# Substitutions in a minibinder against an Actinomycetes helix-turn-helix protein

The starting design is a 94-residue minibinder that lays its third and fourth helices against a helix-turn-helix domain-containing protein from Actinomycetes, at a site formed mostly by loops. All structures and binding effects described here are computed, and none has been measured.

Target sequence: MPDRATPHISPASSKETSVDSLTASWYTTEEVAQLLKRDPSTLRRWRTARPPQGPPFVQLSQRAVMYSALDLQQWLASRRIDPAQAA

Starting design: SAAEYERYAELIGDAARRYLREHPGASRRTRRLVRRVTERLRRLIRRAPGRISLETARLLLSVFRSAMQRPPKEAERQLEVIEDAIDALERALQ

Predicted structure:
């Protein structure tokens, strides 16, 4: 089933999870590039590509971009290929 | 409301004070950067009502708290991005 791009963790969100968004982890462009073993310029090109590519990001201002851990994890999961499940 | 913005400014200060207490060996550069960004961000948040949305203020708090969960070298990198955001937001507000 298609995932929402930014679910709060929250389906376990039944009762007391309203503050969980304040504990989210964030990454800079350079940190995501290092994690993906890419040049930071690749992420910048992805953000402006037509259509847009790469992990979802938040624009704090024109120059300041951050990636949430949740969005990054979900983006990576959507690109996962499991050869064992191809059966 | 103005009270929610003030609460966010307080949480920012609390996170920074805890960070400095928990990292007594942090370099002078790290400590200076933490203190400077904290003060600038608190000031920005306190001037935000009617000018910067509460959702943006909450996002800045979340990003700042994430930076304050990192070891000094990583925290510095994130604080630099946060300071870039502050610079841009201050220019847009002036």
């Amino acid at each position: 089933m298609p995932d929402r791009a930014t679910p709060h963790i929250s389906p376990a969100s039944s009762k007391e999870t309203s503050v969980d968004s304040l504990t989210a982890s964030w990454y800079t462009t350079e940190e995501v590039a290092q994690l993906l073993k890419r040049d930071p310029s690749t992420l910048r090109r992805w953000r402006t590509a037509r259509p847009p590519q790469g992990p979802p990001f938040v624009q704090l201002s024109q120059r300041a971009v951050m990636y949430s851990a949740l969005d990054l994890q979900q983006w990576l999961a959507s690109r996962r290929i499991d050869p064992a499940q191809a059966a | 409301s103005a009270a929610e913005y003030e609460r966010y400014a307080e949480l920012i200060g609390d996170a920074a004070r805890r960070y400095l207490r928990e990292h007594p060996g942090a370099s002078r550069r790290t400590r200076r950067l933490v203190r400077r960004v904290t003060e600038r961000l608190r000031r920005l948040i306190r001037r935000a009502p009617g000018r910067i949305s509460l959702e943006t203020a909450r996002l800045l708090l979340s990003v700042f708290r994430s930076a304050m969960q990192r070891p000094p070298k990583e925290a510095e990198r994130q604080l630099e991005v946060i300071e870039d955001a502050i610079d841009a937001l201050e220019r847009a507000l002036q």

On binder helix 3, L59 and V63 rest against target W26 and L60, with V63 also reaching target M66, while S62 and S66 hydrogen-bond to target W26. In the following loop, binder R70 bonds to the target's W26 backbone, lies against Y27 and forms a salt bridge with E31. On helix 4, binder E74, R77 and Q78 gather around target E31, V81 meets target T28, A64 and M66, and A85 meets target L60. Each mutant is made from, and compared with, the parent sequence, meaning the best design so far. All substitutions are in the binder.

1. There is reason to expect that A88V weakens binding. On helix 4, alanine only grazes target S61, whereas valine sits against it. Binder R70 gains contact with target A24, and binder S66 loses contact with target S25. A larger nonpolar group may gain little beside a polar serine, though the contacts give no clear cause.

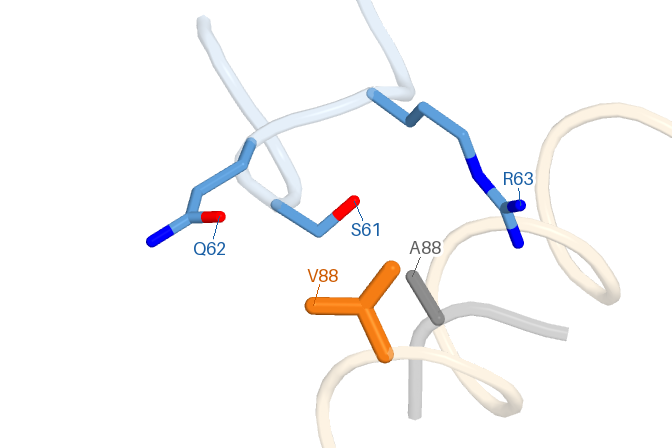
A88V beside target S61, Q62 and R63, with the old side chain gray, the new one orange and target residues blue. Dashes in these pictures mark polar contacts in a single prediction; the discussion ignores those that don't recur across predictions.

2. Carrying Q78Y, the binder is predicted to bind far worse than the parent sequence. The helix 4 glutamine hydrogen-bonds to target E31 and the backbone of target W26; with tyrosine, the binder has no reliable placement. The long aromatic side chain probably cannot fit this site while preserving those bonds.

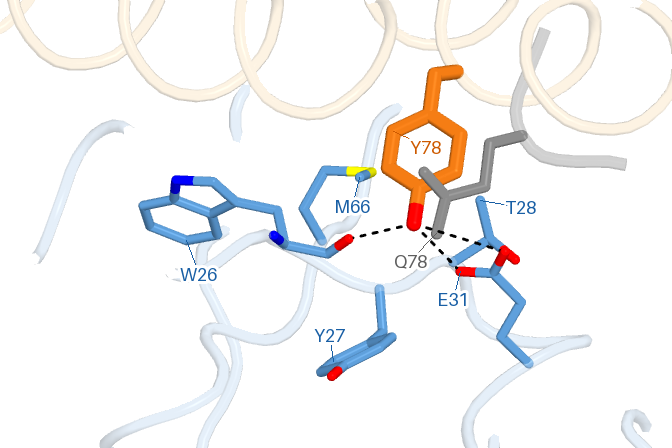
Q78Y with target W26, Y27, T28, E31 and M66.

3. The computed result for S62L with R77T is weaker binding. On helix 3, leucine gives up the hydrogen bond to target W26 and only brushes it and A24. On helix 4, threonine loses the salt bridge to target E31 and scarcely reaches target T28. Binder S66 gains a bond to the target's A24 backbone, but binder R91 approaches the like charge of target R63. Either lost polar interaction could contribute.

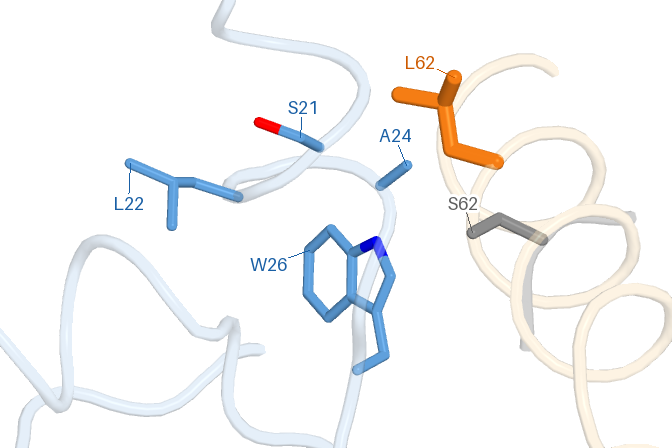
S62L with target S21, L22, A24 and W26.

4. R65I is expected to make binding neither stronger nor weaker. The helix 3 arginine has no lasting target contact. Isoleucine lightly touches target L22, and binder L61 also settles against that residue, apparently to little effect. The substitution is not kept.

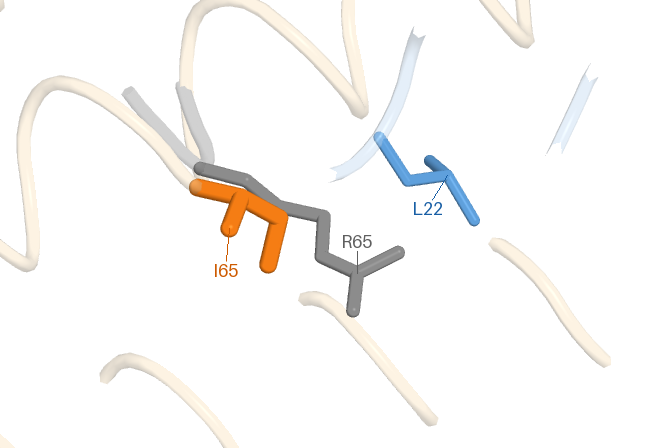
R65I near target L22.

5. With S66G and Q78H, the binder is predicted to bind better than the parent sequence. Glycine gives up the serine's contacts with target S25 and W26, including a bond to the W26 backbone. Histidine also loses a bond to that backbone, but keeps one to target E31 and fits against target T28, E31 and M66. A compact ring that both packs and hydrogen-bonds may suit this partly polar patch, although the effects of the two substitutions cannot be separated. Both are carried forward.

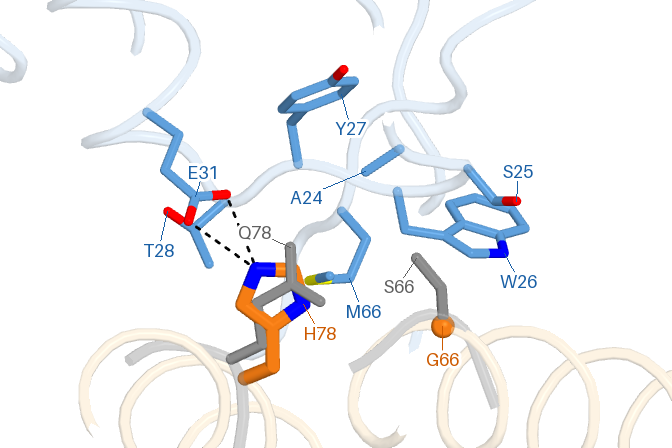
Q78H and S66G with target residues including S25, W26, T28, E31 and M66.

6. For V63Y with D84L, the computation gives much weaker binding. In the parent sequence, V63 lies against target W26 and M66, and D84 on helix 4 skims target S61 and A64. The mutant cannot be placed with confidence. Tyrosine may crowd the hydrophobic patch, or leucine may suit the polar rim poorly; neither is tested alone.

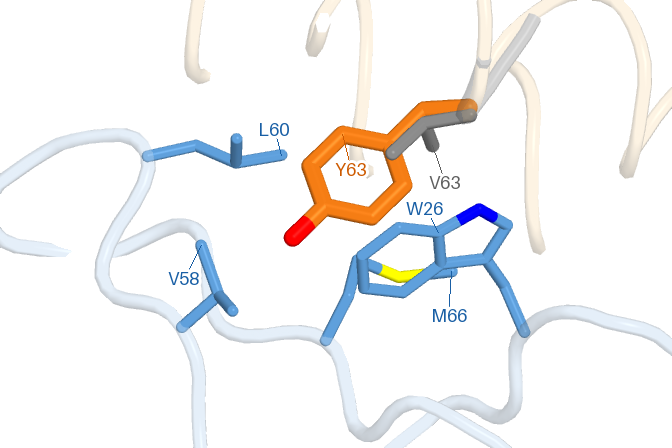
V63Y laid onto the earlier design's pose, with target W26, V58, L60 and M66.

7. There is reason to expect that V81I strengthens binding. Valine contacts target A64 and M66 in the parent sequence, and isoleucine keeps both while reaching target T28. Binder R77 also gains a salt bridge to target E30. The extra carbon plausibly fills spare room while retaining a branched, nonpolar shape. V81I joins the parent sequence.

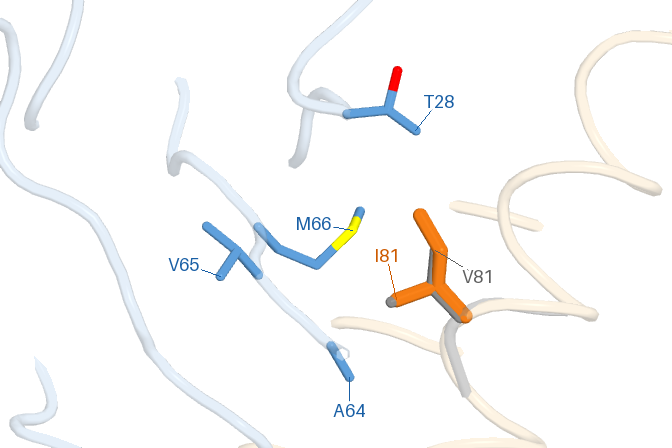
V81I, with the old binder laid onto the new pose, beside target T28, A64, V65 and M66.

8. Carrying H78N, the binder is modelled as binding far worse than the parent sequence. Histidine nestles against target T28, E31 and M66 and hydrogen-bonds to E31, whereas asparagine only grazes these residues and target W26. The binder shifts, and its R77 loses the salt bridge to target E30. Asparagine is polar but seems too small to span the gap.

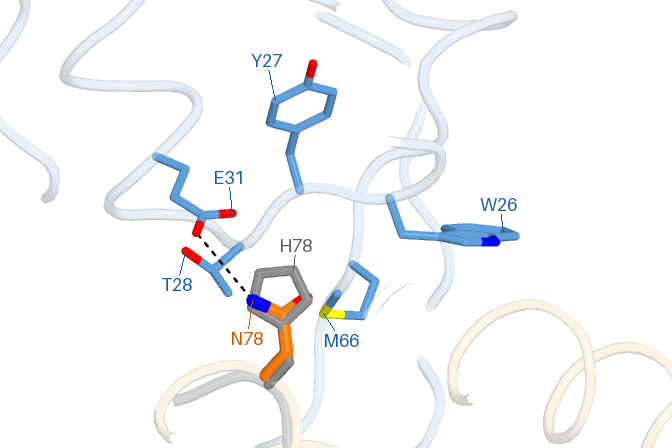
H78N with target W26, Y27, T28, E31 and M66.

9. Computed binding is essentially unaltered by E55A. Neither side chain at this helix 3 position holds a contact with the target, which probably explains why removing the charge matters little. The parent sequence stays as it is.

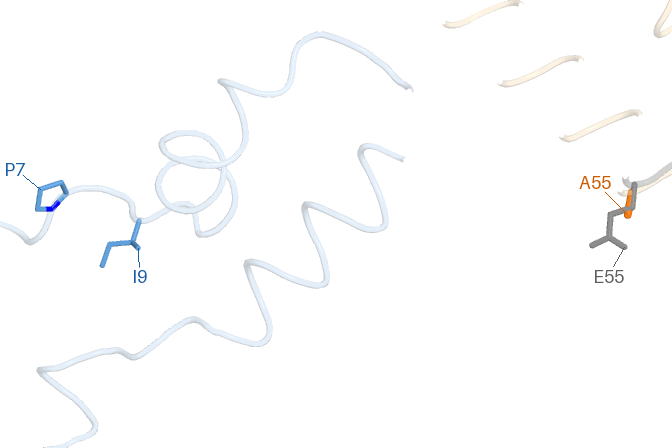
E55A with target P7 and I9.

10. V63M is expected to make binding stronger. Methionine retains the valine's contacts with target W26, L60 and M66 and extends to target V58. Binder L60 replaces binder L59 against target L60, while a backbone hydrogen bond between binder S62 and target W26 is lost, as is the bridge from binder R77 to target E30. The long, flexible side chain appears to fill the hydrophobic patch well enough to outweigh those losses. V63M is carried forward.

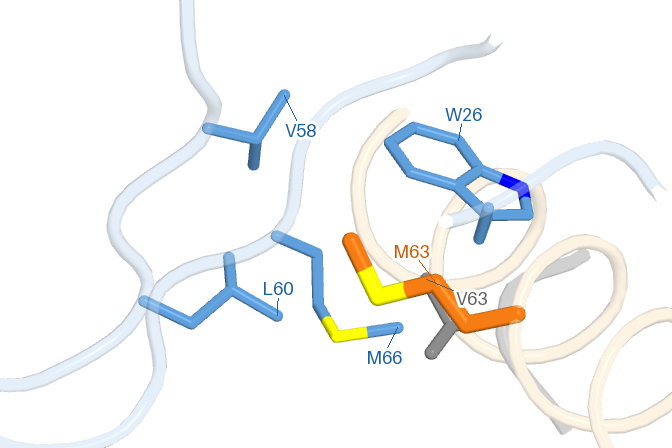
V63M with target W26, V58, L60 and M66.

11. With H78E, the binder is predicted to bind far worse than the parent sequence. Histidine lies against target T28, E31 and M66 and bonds to E31; the mutant finds no dependable binding position. Glutamate would put a negative charge beside target E31, so repulsion is a likely cause.

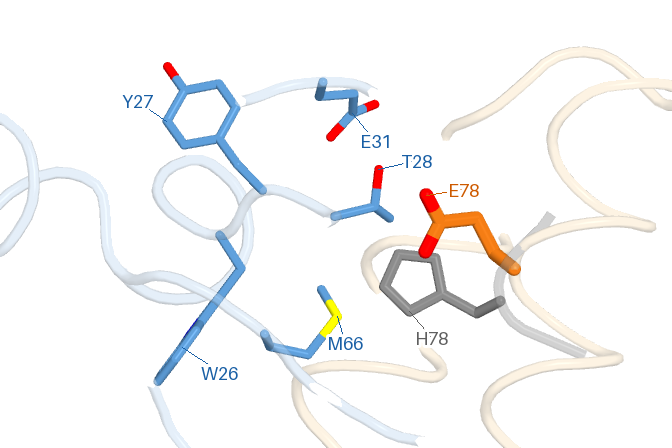
H78E with target W26, Y27, T28, E31 and M66.

12. The computed result for R70I with A85V is much weaker binding. The loop arginine engages the target's W26 backbone, Y27 and E31, and the alanine rests on target L60. No convincing complex emerges for the mutant. An isoleucine side chain can supply neither the hydrogen bond nor the salt bridge, and valine may crowd target L60, but their separate effects are unknown.

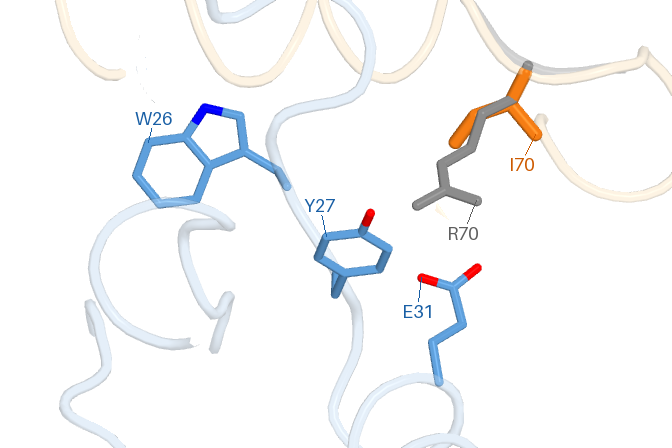
R70I laid onto the earlier design's pose, with target W26, Y27 and E31.

13. There is reason to expect that M63S greatly weakens binding. Methionine spans target W26, V58, L60 and M66, and with serine the binder's placement becomes uncertain. A short, polar side chain presumably leaves this hydrophobic surface unfilled.

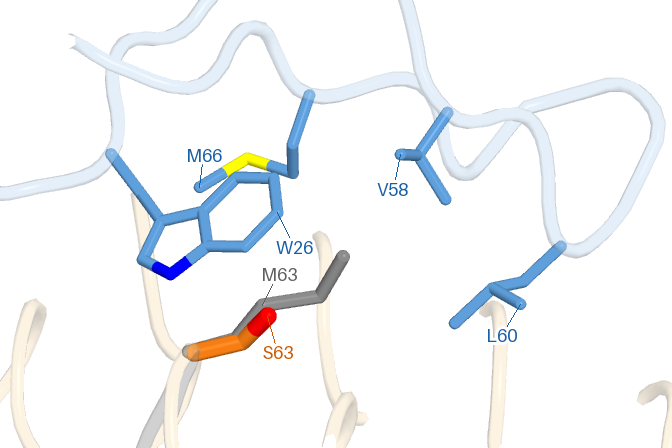
M63S laid onto the earlier design's pose, with target W26, V58, L60 and M66.

14. Carrying R17E, the binder is predicted to bind much like the parent sequence. The position lies on helix 1, away from the interface, and neither residue engages the target, so the charge reversal probably goes unfelt there. It is not retained.

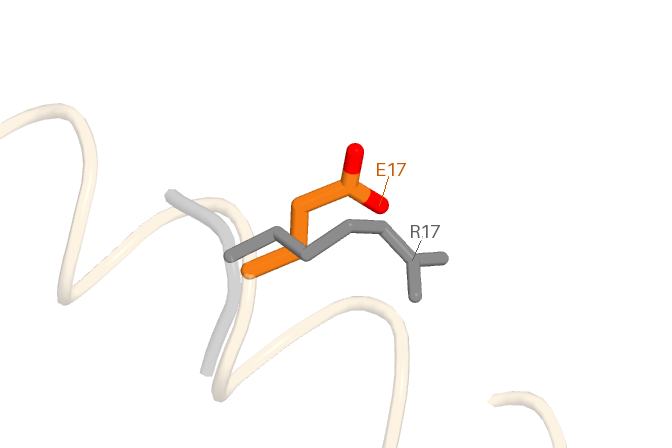
R17E, with no target residue close enough to be drawn.

15. For H78E with I81V, the computation gives far weaker binding. In the parent sequence, both positions contact target T28 and M66, with H78 also bonding to target E31 and I81 touching target A64. The mutant has no trustworthy placement. H78E alone causes a large loss in mutant 11, and returning to the smaller valine does not rescue it.

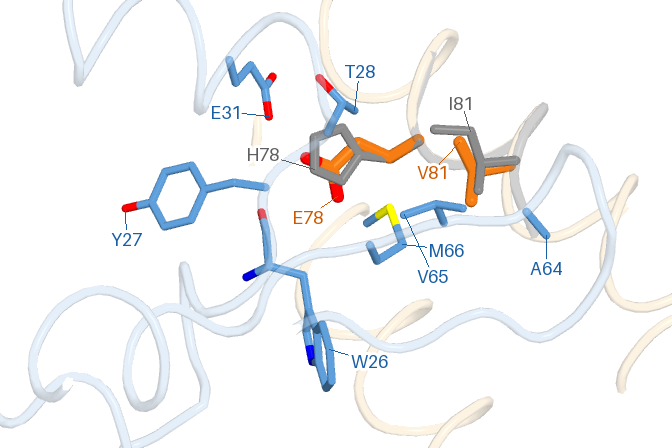
H78E and I81V laid onto the earlier design's pose, with target residues including T28, E31, A64 and M66.

16. Q69R is expected to leave binding about the same. At the end of helix 3, glutamine brushes target T23 and A24, and arginine brushes only T23. The added charge appears to find no partner, and the substitution is not kept.

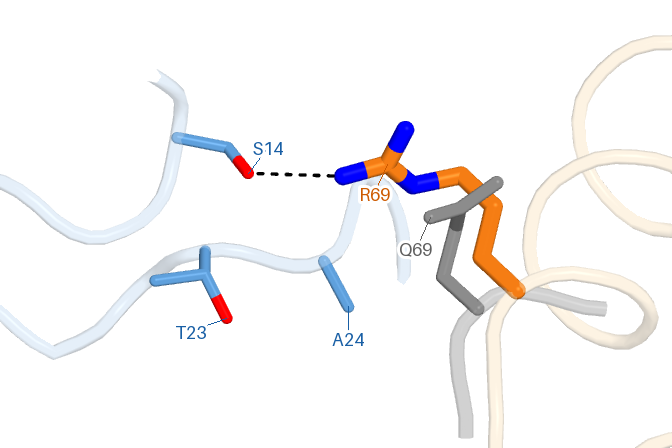
Q69R with target S14, T23 and A24.

17. With R65H and Q69V, the binder is modelled as binding like the parent sequence. Position 65 has no persistent target contact before or after, and valine loses the glutamine's faint contacts with target T23 and A24. Both helix 3 positions seem peripheral, and neither substitution is retained.

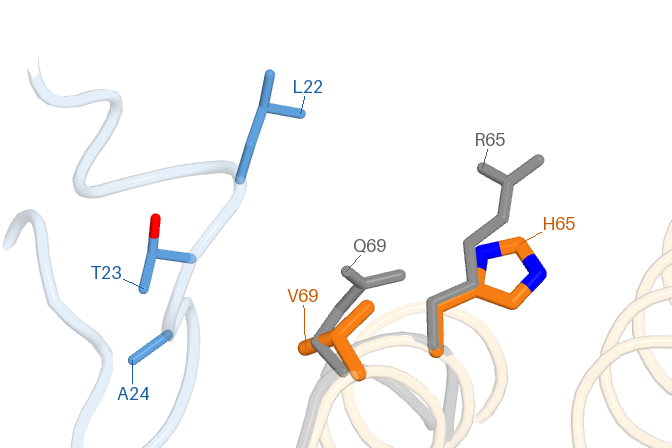
Q69V and R65H with target L22, T23 and A24.

The best design overall is mutant 10, which carries V63M, S66G, Q78H and V81I. It is predicted to bind far better than the starting design, and its interface is modelled with confidence.

Final design: SAAEYERYAELIGDAARRYLREHPGASRRTRRLVRRVTERLRRLIRRAPGRISLETARLLLSMFRGAMQRPPKEAERHLEIIEDAIDALERALQ

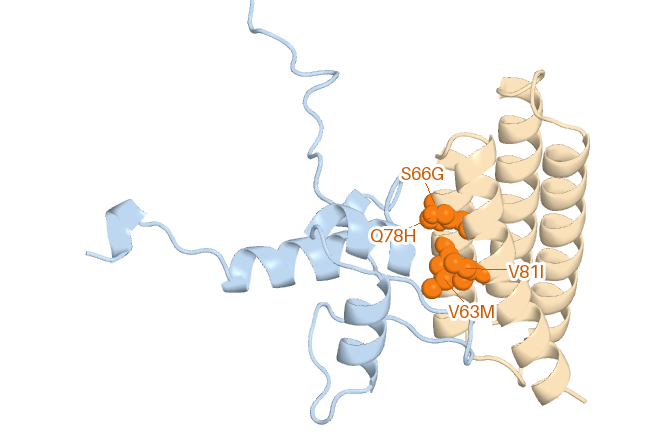
The whole final complex, with the target pale blue, the binder pale orange and side chains that differ from the start as orange spheres.

The predictions favor a binder that fills the target's hydrophobic surface while giving target E31 polar partners. Binder position 63 does best with a long, flexible, nonpolar methionine across target W26, V58, L60 and M66, and position 81 with isoleucine against target T28, A64 and M66. At position 78, the favored residue is histidine, introduced together with G66, which combines close packing with a hydrogen bond to target E31. Around these, binder R70 ties the target's W26 backbone to E31, binder L59 and S62 meet target W26, binder L60 and A85 cover target L60, and binder D84 pairs with target R63.

The predictions argue against serine at binder position 63 and against tyrosine, asparagine or glutamate at 78. They also disfavor S62L with R77T, V63Y with D84L, and R70I with A85V, although only as pairs. Valine at 88 is unfavorable, and the substitutions tried at 17, 55, 65 and 69 make little difference to predicted binding.